The target is a DUF3870 domain-containing protein from Clostridium.

Target sequence: MRKNKIFISAYSKLPQGISAAEIYVEAAMSLVVDRNTGTIYDMECTLATDIAKEYIKDIVVGRNINQIDDIIQDIKDNYLGTAQRAVIAVLTNCYKRYMLVHVNFDENK

Starting minibinder: SSIKREIVNILAPLQRFYKSGLISKENAKEFLRQAREEYGEEEIKEVFEKFFPDDPEMREIFEEVFEN

Predicted starting complex, target first:
């Protein structure tokens, strides 16, 4: 039996898409994911408020990272905060890292 | 600097999830090996020694990955 909970972390810096002004939002996100199934067991992120952190955690935990489009849609529909794009970007970066560790990170380490 | 803060924001959750038992020692070491390649050994060592010096469990993992 393989019990493989892996830790994935990613960082992003995004321009905030206000047409009159360009500002940047930085975000970090860490996930604990089942290497084989993609189940997300826990999440931590660097959002500005604890309420926002808990809200995003409630959307993400228990979901499958391989179904990232569904998770993103839930965030778009339900998290209308100013950091929405940054959260989606950093979650997407975590997915990309999961793909590298799970499938293509086959090296003689 | 910005890179050091980025490393702190990665190592702090790693510490929490490892110490809570959610991830194994082997999984934590696997992540630290990737972080070493991404951020460089010296930057990670500096952040660890400055911000996490009093954690013997994390130090053990850190030394097993960065030892020599």
């Amino acid at each position: 039996m393989r019990k493989n909970k892996i830790f994935i972390s990613a960082y992003s810096k995004l321009p905030q898409g206000i047409s009159a002004a360009e500002i940047y939002v930085e975000a970090a996100m860490s996930l604990v994911v089942d290497r084989n199934t993609g189940t997300i067991y826990d999440m931590e992120c660097t959002l500005a408020t604890d309420i926002a952190k808990e809200y995003i955690k409630d959307i993400v935990v228990g979901r499958n990272i391989n179904q990232i489009d569904d998770i993103i849609q839930d965030i778009k529909d339900n998290y209308l905060g100013t950091a929405q794009r940054a959260v989606i970007a950093v979650l997407t970066n975590c997915y990309k890292r999961y793909m590298l560790v799970h499938v293509n990170f086959d090296e003689n380490k | 600097s910005s890179i050091k803060r980025e490393i702190v924001n990665i190592l702090a959750p790693l510490q929490r999830f490892y110490k809570s038992g959610l991830i194994s020692k082997e999984n934590a070491k696997e992540f630290l090996r990737q972080a070493r390649e991404e951020y460089g050994e010296e930057e990670i060592k500096e952040v660890f020694e400055k911000f996490f010096p009093d954690d013997p469990e994390m130090r053990e993992i850190f030394e097993e990955v960065f030892e020599n």

Every structure and change in binding described here is a computer prediction, with nothing measured in the lab.

Is binding lower or higher after mutating the binder's Asn9 to Phe, Ser20 to Lys, Leu22 to Ile and Ile23 to Leu? At the start, Asn9 touches target Thr46 and Ser20 has no steady partner, while loop residues 22 and 23 together cover target Lys5, Phe7, Val32 and Asp42.

Prediction: Much higher, and this variant becomes the incumbent, the design on which further mutations are made. Phe9 lies against target Tyr11, Glu26 and Ala28. Lys20 forms a salt bridge with target Asp42, though near the like charge of target Lys57. The loop keeps its hydrophobic contacts, and Ile22 adds a backbone hydrogen bond to target Lys5. Extra buried surface and charge pairing probably help, but no single mutation can claim the gain.

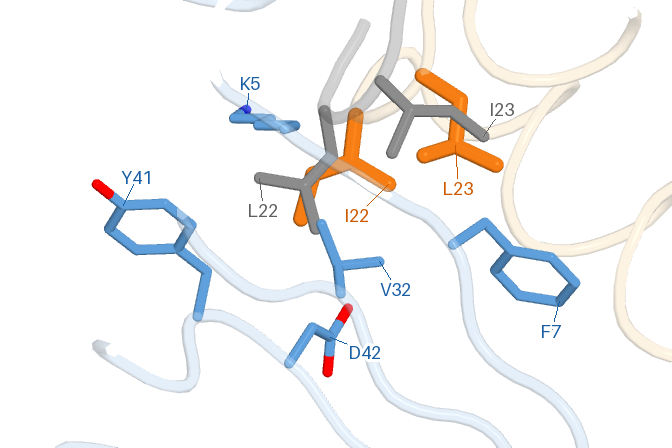
Leu22 to Ile and Ile23 to Leu, with old side chains gray, new ones orange, and target residues including Lys5, Phe7 and Val32 blue. Here and below, any dashes link polar atoms that lie close in one sampled model; a bond that most other predictions lack is treated as absent in the text.

Should a variant with Ile10 to Met, Leu14 to Asp, Ile22 to Gln and Glu30 to Leu bind worse than the incumbent? Ile10 currently meets target Ser9 and Ala10, Leu14 and Ile22 touch target Phe7 and Val32 respectively, and Glu30 pairs with target Arg35.

Prediction: Yes, far worse, and no reliable bound arrangement emerges. Putting a carboxylate beside an aromatic ring while removing a salt bridge is plausibly costly.

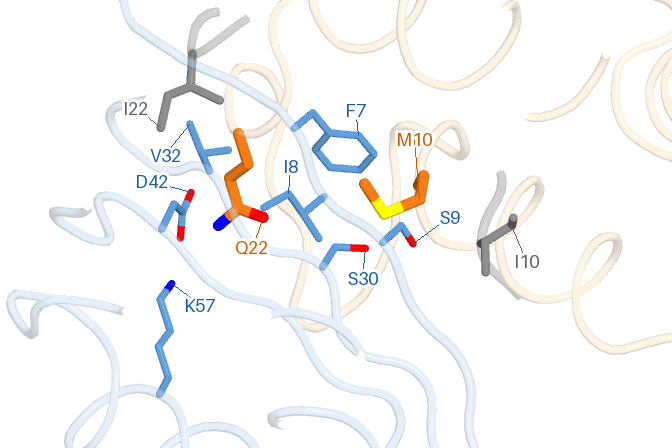
Ile22 to Gln and Ile10 to Met, overlaid on the incumbent's pose near target Ser9, Val32 and Asp42.

Does a variant with Ser2 to Glu, Phe51 to His and Glu63 to Asp retain less affinity than the incumbent? None of the original residues has a lasting contact with the target.

Prediction: Yes, it retains less, although Glu2 gains a salt bridge to target Lys13. His51 and Asp63 stay off the interface, so the contacts do not explain the loss.

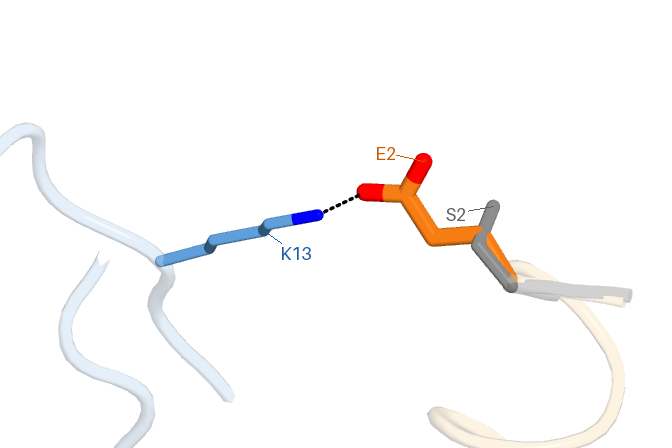
Ser2 to Glu beside target Lys13.

Does binding fall or rise after Leu14 to Arg, Leu23 to His and Glu30 to Lys? Both binder leucines rest on target Phe7, Leu23 also reaches target Val32, and Glu30 pairs with target Arg35.

Prediction: It falls sharply, and the binder cannot be placed with confidence. The hydrophobic patch probably resists polar replacements, and Lys30 would face a positive charge.

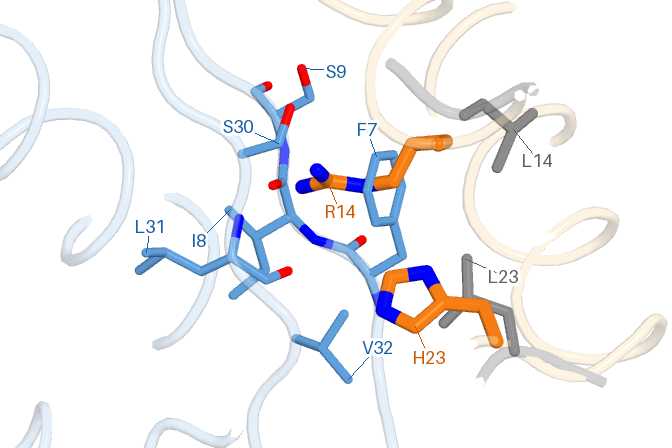
Leu14 to Arg and Leu23 to His, superimposed on the incumbent's pose by target Phe7 and Val32.

Should we expect worse binding from Asn27 to Glu, Gln34 to Met and Tyr39 to Glu, all in the binder's second helix? Asn27 hydrogen-bonds to the target backbone at Arg2 and Lys5, while Gln34 and Tyr39 only graze target Val101 and Arg97 respectively.

Prediction: Yes, far worse, with no dependable picture of the complex. One possible cause is that glutamate cannot donate hydrogen bonds to backbone carbonyls as an amide can.

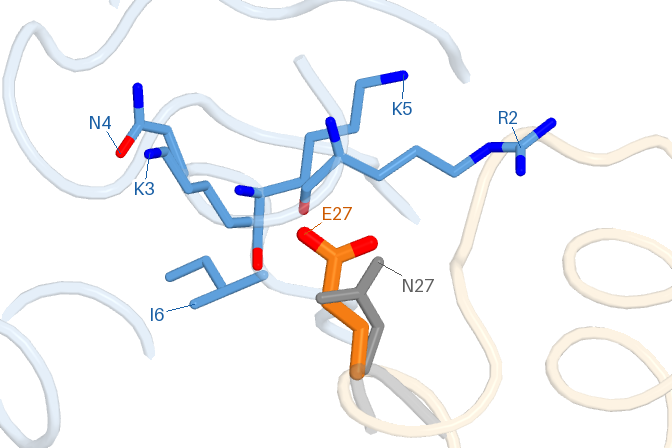
Asn27 to Glu, set on the incumbent's pose alongside target Arg2 through Ile6.

Does the binder retain less affinity with Glu6 to Gln, Ile10 to Ala and Pro13 to Thr? Along its first helix, Glu6 touches target Tyr11, Ile10 meets target Ser9 and Ala10, and Pro13 sits against target Ser30.

Prediction: No, it holds more, and this variant is the new incumbent. Thr13 hydrogen-bonds to target Ser30 and touches target Phe7 and Glu44. Gln6 stays on target Tyr11, Ala10 makes only light contact, and Phe9 trades that tyrosine for target Met29 and Ser30. A new hydroxyl, a helix freed of proline and less bulk at position 10 may together improve the fit.

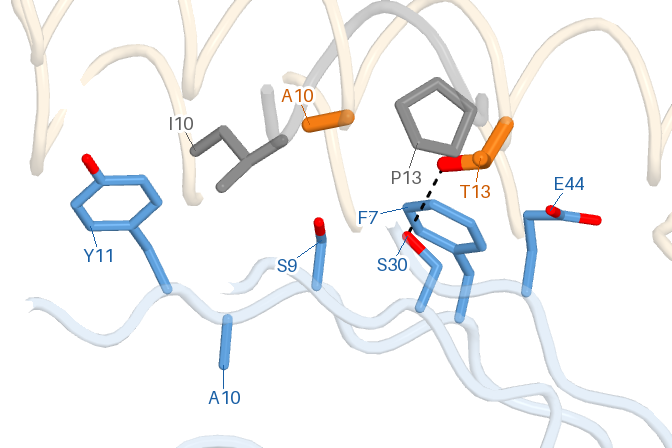
Pro13 to Thr and Ile10 to Ala, with target Phe7, Ser9, Ser30 and Glu44.

Is binding lower or higher after Ser2 to Met, Ile22 to Leu and Leu23 to Ile? Ser2 now hydrogen-bonds to target Tyr11. Ile22 contacts target Lys5, Val32, Tyr41 and Asp42, and Leu23 covers target Phe7 and Val32.

Prediction: Lower. Met2 lies along target Tyr11, Lys13 and Glu26 without the hydrogen bond. Ile23 keeps the same partners, but Leu22 holds only target Asp42. Isoleucine's branching may fit position 22 better, though the change at position 2 could also matter.

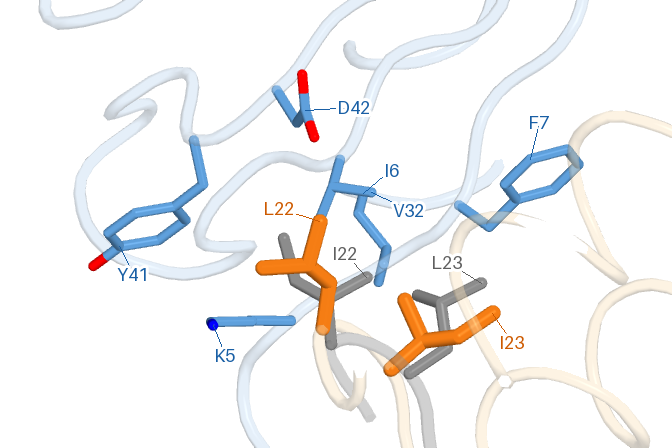
Ile22 to Leu and Leu23 to Ile among target Phe7, Val32, Tyr41 and Asp42.

Should a variant carrying Arg5 to His, Ile22 to Lys and Phe31 to Leu bind worse than the incumbent? Arg5 forms a salt bridge with target Glu26, Ile22 nestles by target Val32 and Tyr41, and Phe31 leans on target Phe7 and Ser9.

Prediction: Yes, much worse, and its position on the target is uncertain. It probably weakens a charge pair, brings charge into a hydrophobic contact and gives up useful aromatic packing.

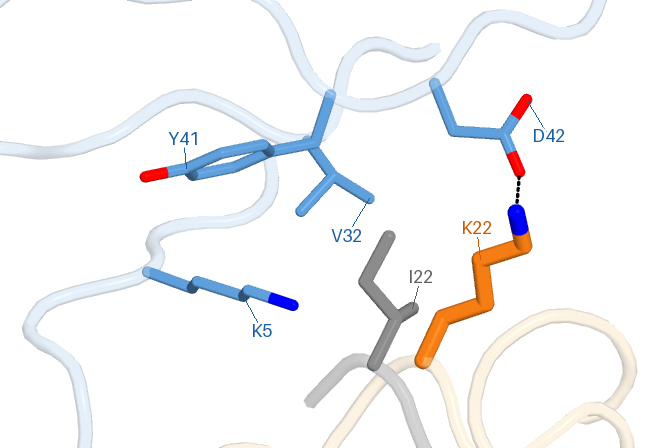
Ile22 to Lys, with target Lys5, Val32, Tyr41 and Asp42.

Is less affinity retained with Phe9 to Arg, Thr13 to Gly, Asn27 to Asp and Glu30 to Asp? Phe9 spans target Ala28 to Ser30 and Glu44 to Thr46. Thr13 bonds to target Ser30, Asn27 to the backbone of target Lys5, and Glu30 to target Arg35.

Prediction: Yes, far less, with no trustworthy contacts to inspect. Arginine is probably a poor substitute for the ring, and glycine both removes the hydroxyl and tends to loosen helices.

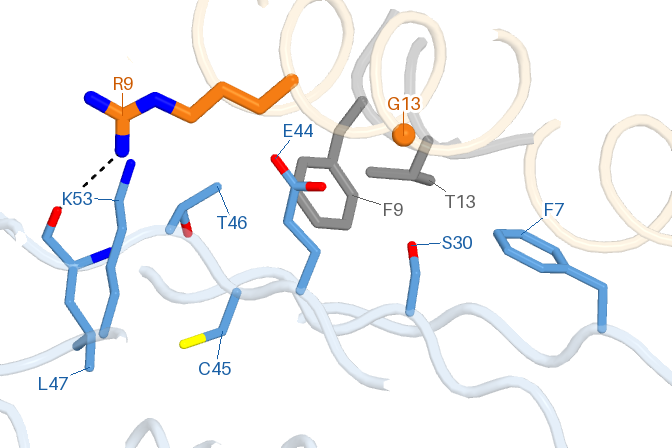
Phe9 to Arg and Thr13 to Gly near target Phe7, Ser30, Glu44 and Thr46.

Does binding weaken or strengthen after Ser2 to Pro, Phe17 to Gln and Phe31 to Lys? Ser2 bonds to target Tyr11. Both binder rings touch target Phe7, and Phe17 extends over target Ser30, Val32, Asp42 and Met43.

Prediction: It weakens greatly, and no convincing complex forms. Exchanging these rings for polar chains likely strips hydrophobic cover from the target's strands.

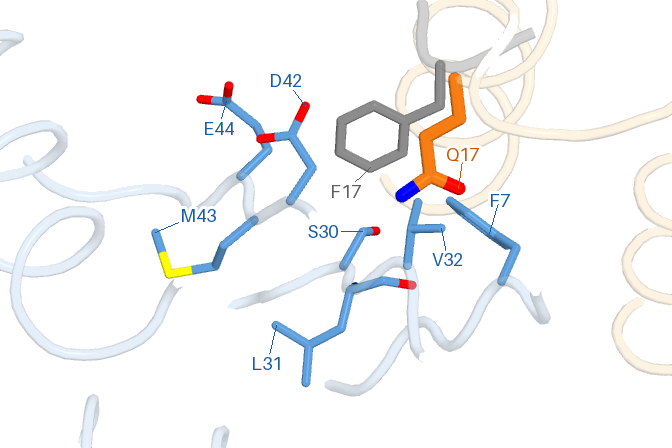
Phe17 to Gln, overlaid on the incumbent's pose against target Phe7, Val32 and Asp42.

Should the binder fare worse with Phe9 to Tyr, Ile22 to Trp and Asn27 to Gln? Phe9 sits over the target strands around Met29 and Cys45, Ile22 adjoins target Val32 and Tyr41, and Asn27 holds the backbone of target Lys5.

Prediction: Yes, far worse, leaving its placement unresolved. Every replacement is larger, so crowding is a reasonable guess, though we cannot say where.

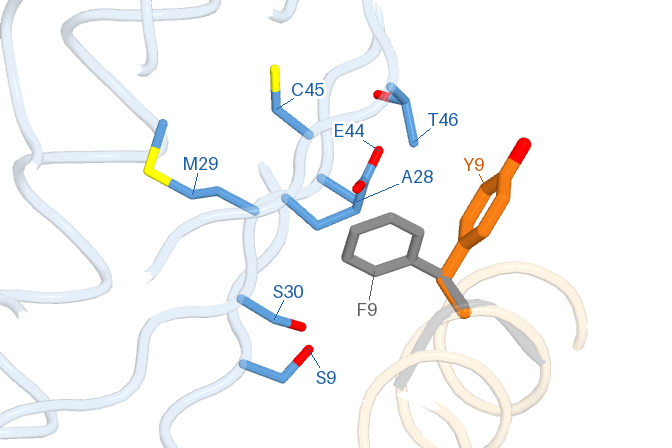
Phe9 to Tyr, placed on the incumbent's pose near target Met29, Ser30 and Cys45.

Does a variant with Arg16 to Lys, Asn27 to Gln, Phe31 to Lys and Gln34 to Phe keep less affinity? Arg16 pairs with target Glu44, Asn27 bonds to target Lys5, Phe31 meets target Phe7 and Ser9, and Gln34 brushes target Val101.

Prediction: Yes, far less, and the bound geometry is unreliable. Lysine in place of the ring at position 31 is again a suspect, although it never appears alone.

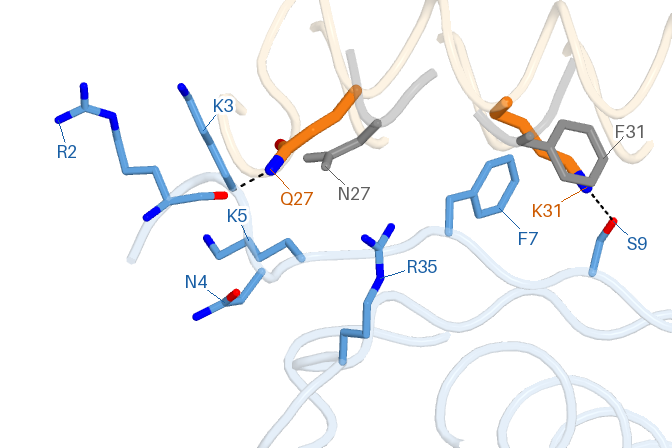
Phe31 to Lys and Asn27 to Gln, with target Lys5, Phe7 and Ser9.

Is binding lower or higher after Thr13 to His, Leu14 to Tyr and Glu38 to Asn? Thr13 and Leu14 both touch target Phe7, Thr13 also bonds to target Ser30, and Glu38 forms a salt bridge with target Arg97.

Prediction: Much lower, without a well-defined docking position. Bulkier side chains may crowd target Phe7, and neutral asparagine cannot preserve the salt bridge.

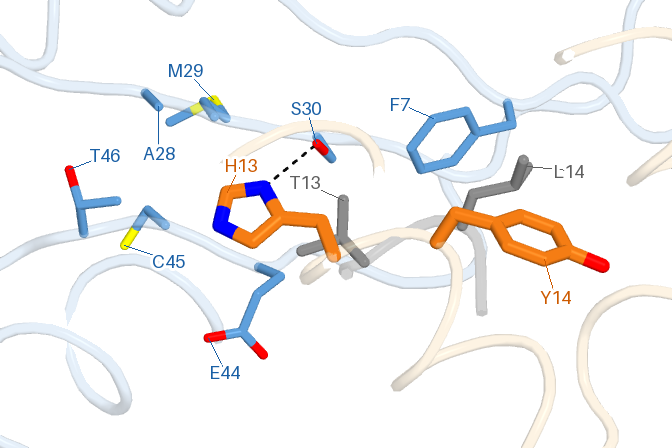
Thr13 to His and Leu14 to Tyr by target Phe7, Ser30 and Glu44.

Should a variant with Lys20 to Gln, Asn27 to Gln and Tyr39 to Gln bind worse than the incumbent? Lys20 pairs with target Asp42, Asn27 bonds to the backbone of target Lys5, and Tyr39 skims target Arg97.

Prediction: Yes, worse. Gln27 preserves the backbone bond, but Gln20 and Gln39 find no steady partners, and Ser2 loses its bond to target Tyr11. The missing salt bridge is a likely contributor.

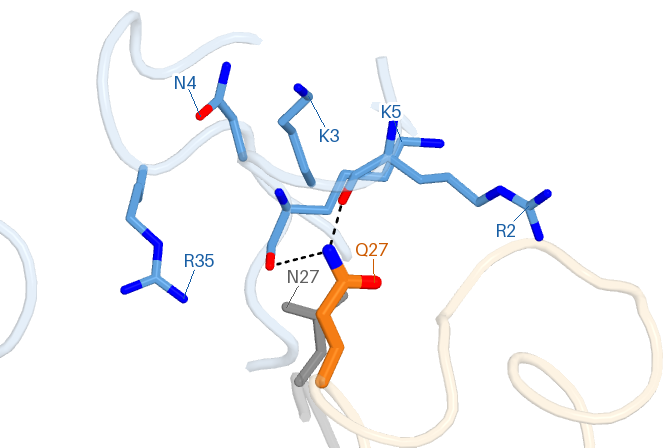
Asn27 to Gln beside target Arg2, Lys5 and Arg35.

Does the binder hold less affinity after Phe9 to Leu, Thr13 to Lys and Phe31 to Ser? Phe9 and Thr13 share target Ser30 and Glu44 as neighbours, while Phe31 covers target Phe7 and Ser9.

Prediction: Yes, much less, and no credible binding mode appears. Smaller residues at 9 and 31 probably bury less surface, and lysine may be too long for position 13.

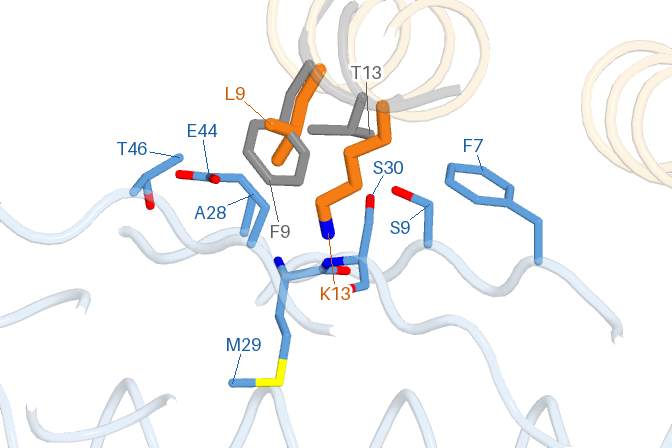
Phe9 to Leu and Thr13 to Lys, superimposed on the incumbent's pose near target Phe7, Ser30 and Glu44.

Does binding go down or up with Thr13 to Phe, Ile22 to Asn and Tyr39 to Asp? Thr13 hydrogen-bonds to target Ser30, Ile22 fits against target Val32 and Tyr41, and Tyr39 lightly touches target Arg97.

Prediction: Down, by a large margin. Phe13 spreads across the target's strands without the hydrogen bond, while Phe9 loses target Met29 and Ser30. Asn22 bonds to target Lys5 and Asp42 but gives up the hydrophobic contacts. The rings may compete for one surface, so new contacts need not mean a better fit.

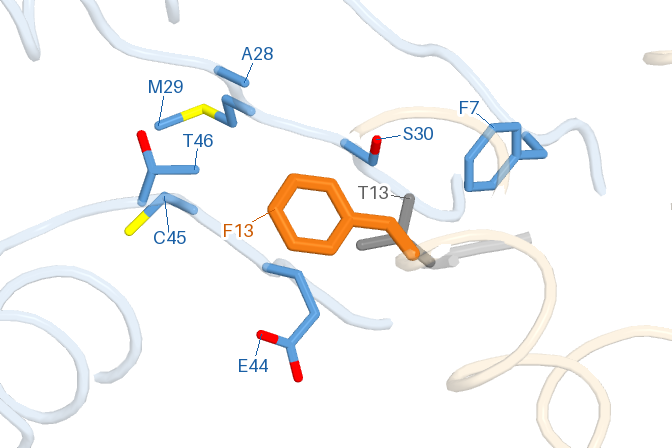
Thr13 to Phe, with target Phe7, Met29, Ser30 and Glu44.

Should Ala28 to Val, Phe31 to Tyr and Phe52 to Ile make binding worse than the incumbent's? Of these binder residues, only Phe31 steadily touches the target, at Phe7 and Ser9.

Prediction: No, this variant should bind better, and it becomes the incumbent. Tyr31 keeps target Phe7 but not Ser9, and Val28 and Ile52 stay off the interface. The contacts leave the gain unexplained, though packing within the binder might contribute.

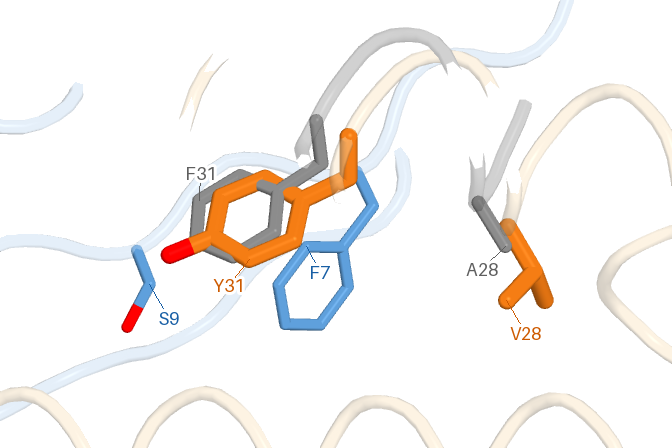
Phe31 to Tyr and Ala28 to Val, with target Phe7 and Ser9.

That variant is the best overall, predicted to bind far better than the start. It carries Gln6, Phe9, Ala10, Thr13, Lys20, Ile22, Leu23, Val28, Tyr31 and Ile52.

Final sequence: SSIKRQIVFALATLQRFYKKGILSKENVKEYLRQAREEYGEEEIKEVFEKFIPDDPEMREIFEEVFEN

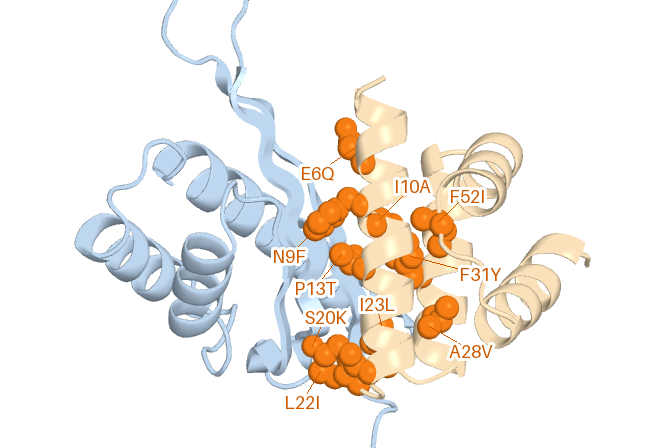
The final complex, with the target pale blue, the binder pale orange and side chains that differ from the start as orange spheres.

What, then, does this target want from a binder? Because the mutations come in groups, preferences at single positions are inferences. The predictions favor hydrophobic cover over target Phe7 and Val32, supplied by binder Leu14, Phe17, Ile22, Leu23 and an aromatic ring at 31. On the neighbouring strand surface they favor phenylalanine at binder position 9, alongside a small Ala10 and a compact Thr13 that hydrogen-bonds to target Ser30.

Around this core, the favored designs keep binder Asn27 on the target backbone and match charges: binder Arg5, Arg16 and Lys20 meet target Glu26, Glu44 and Asp42, while binder Glu30 and Glu38 meet target Arg35 and Arg97. The predictions argue against charged or strongly polar replacements in the hydrophobic core, bulky residues at 13, and giving up the surrounding salt bridges.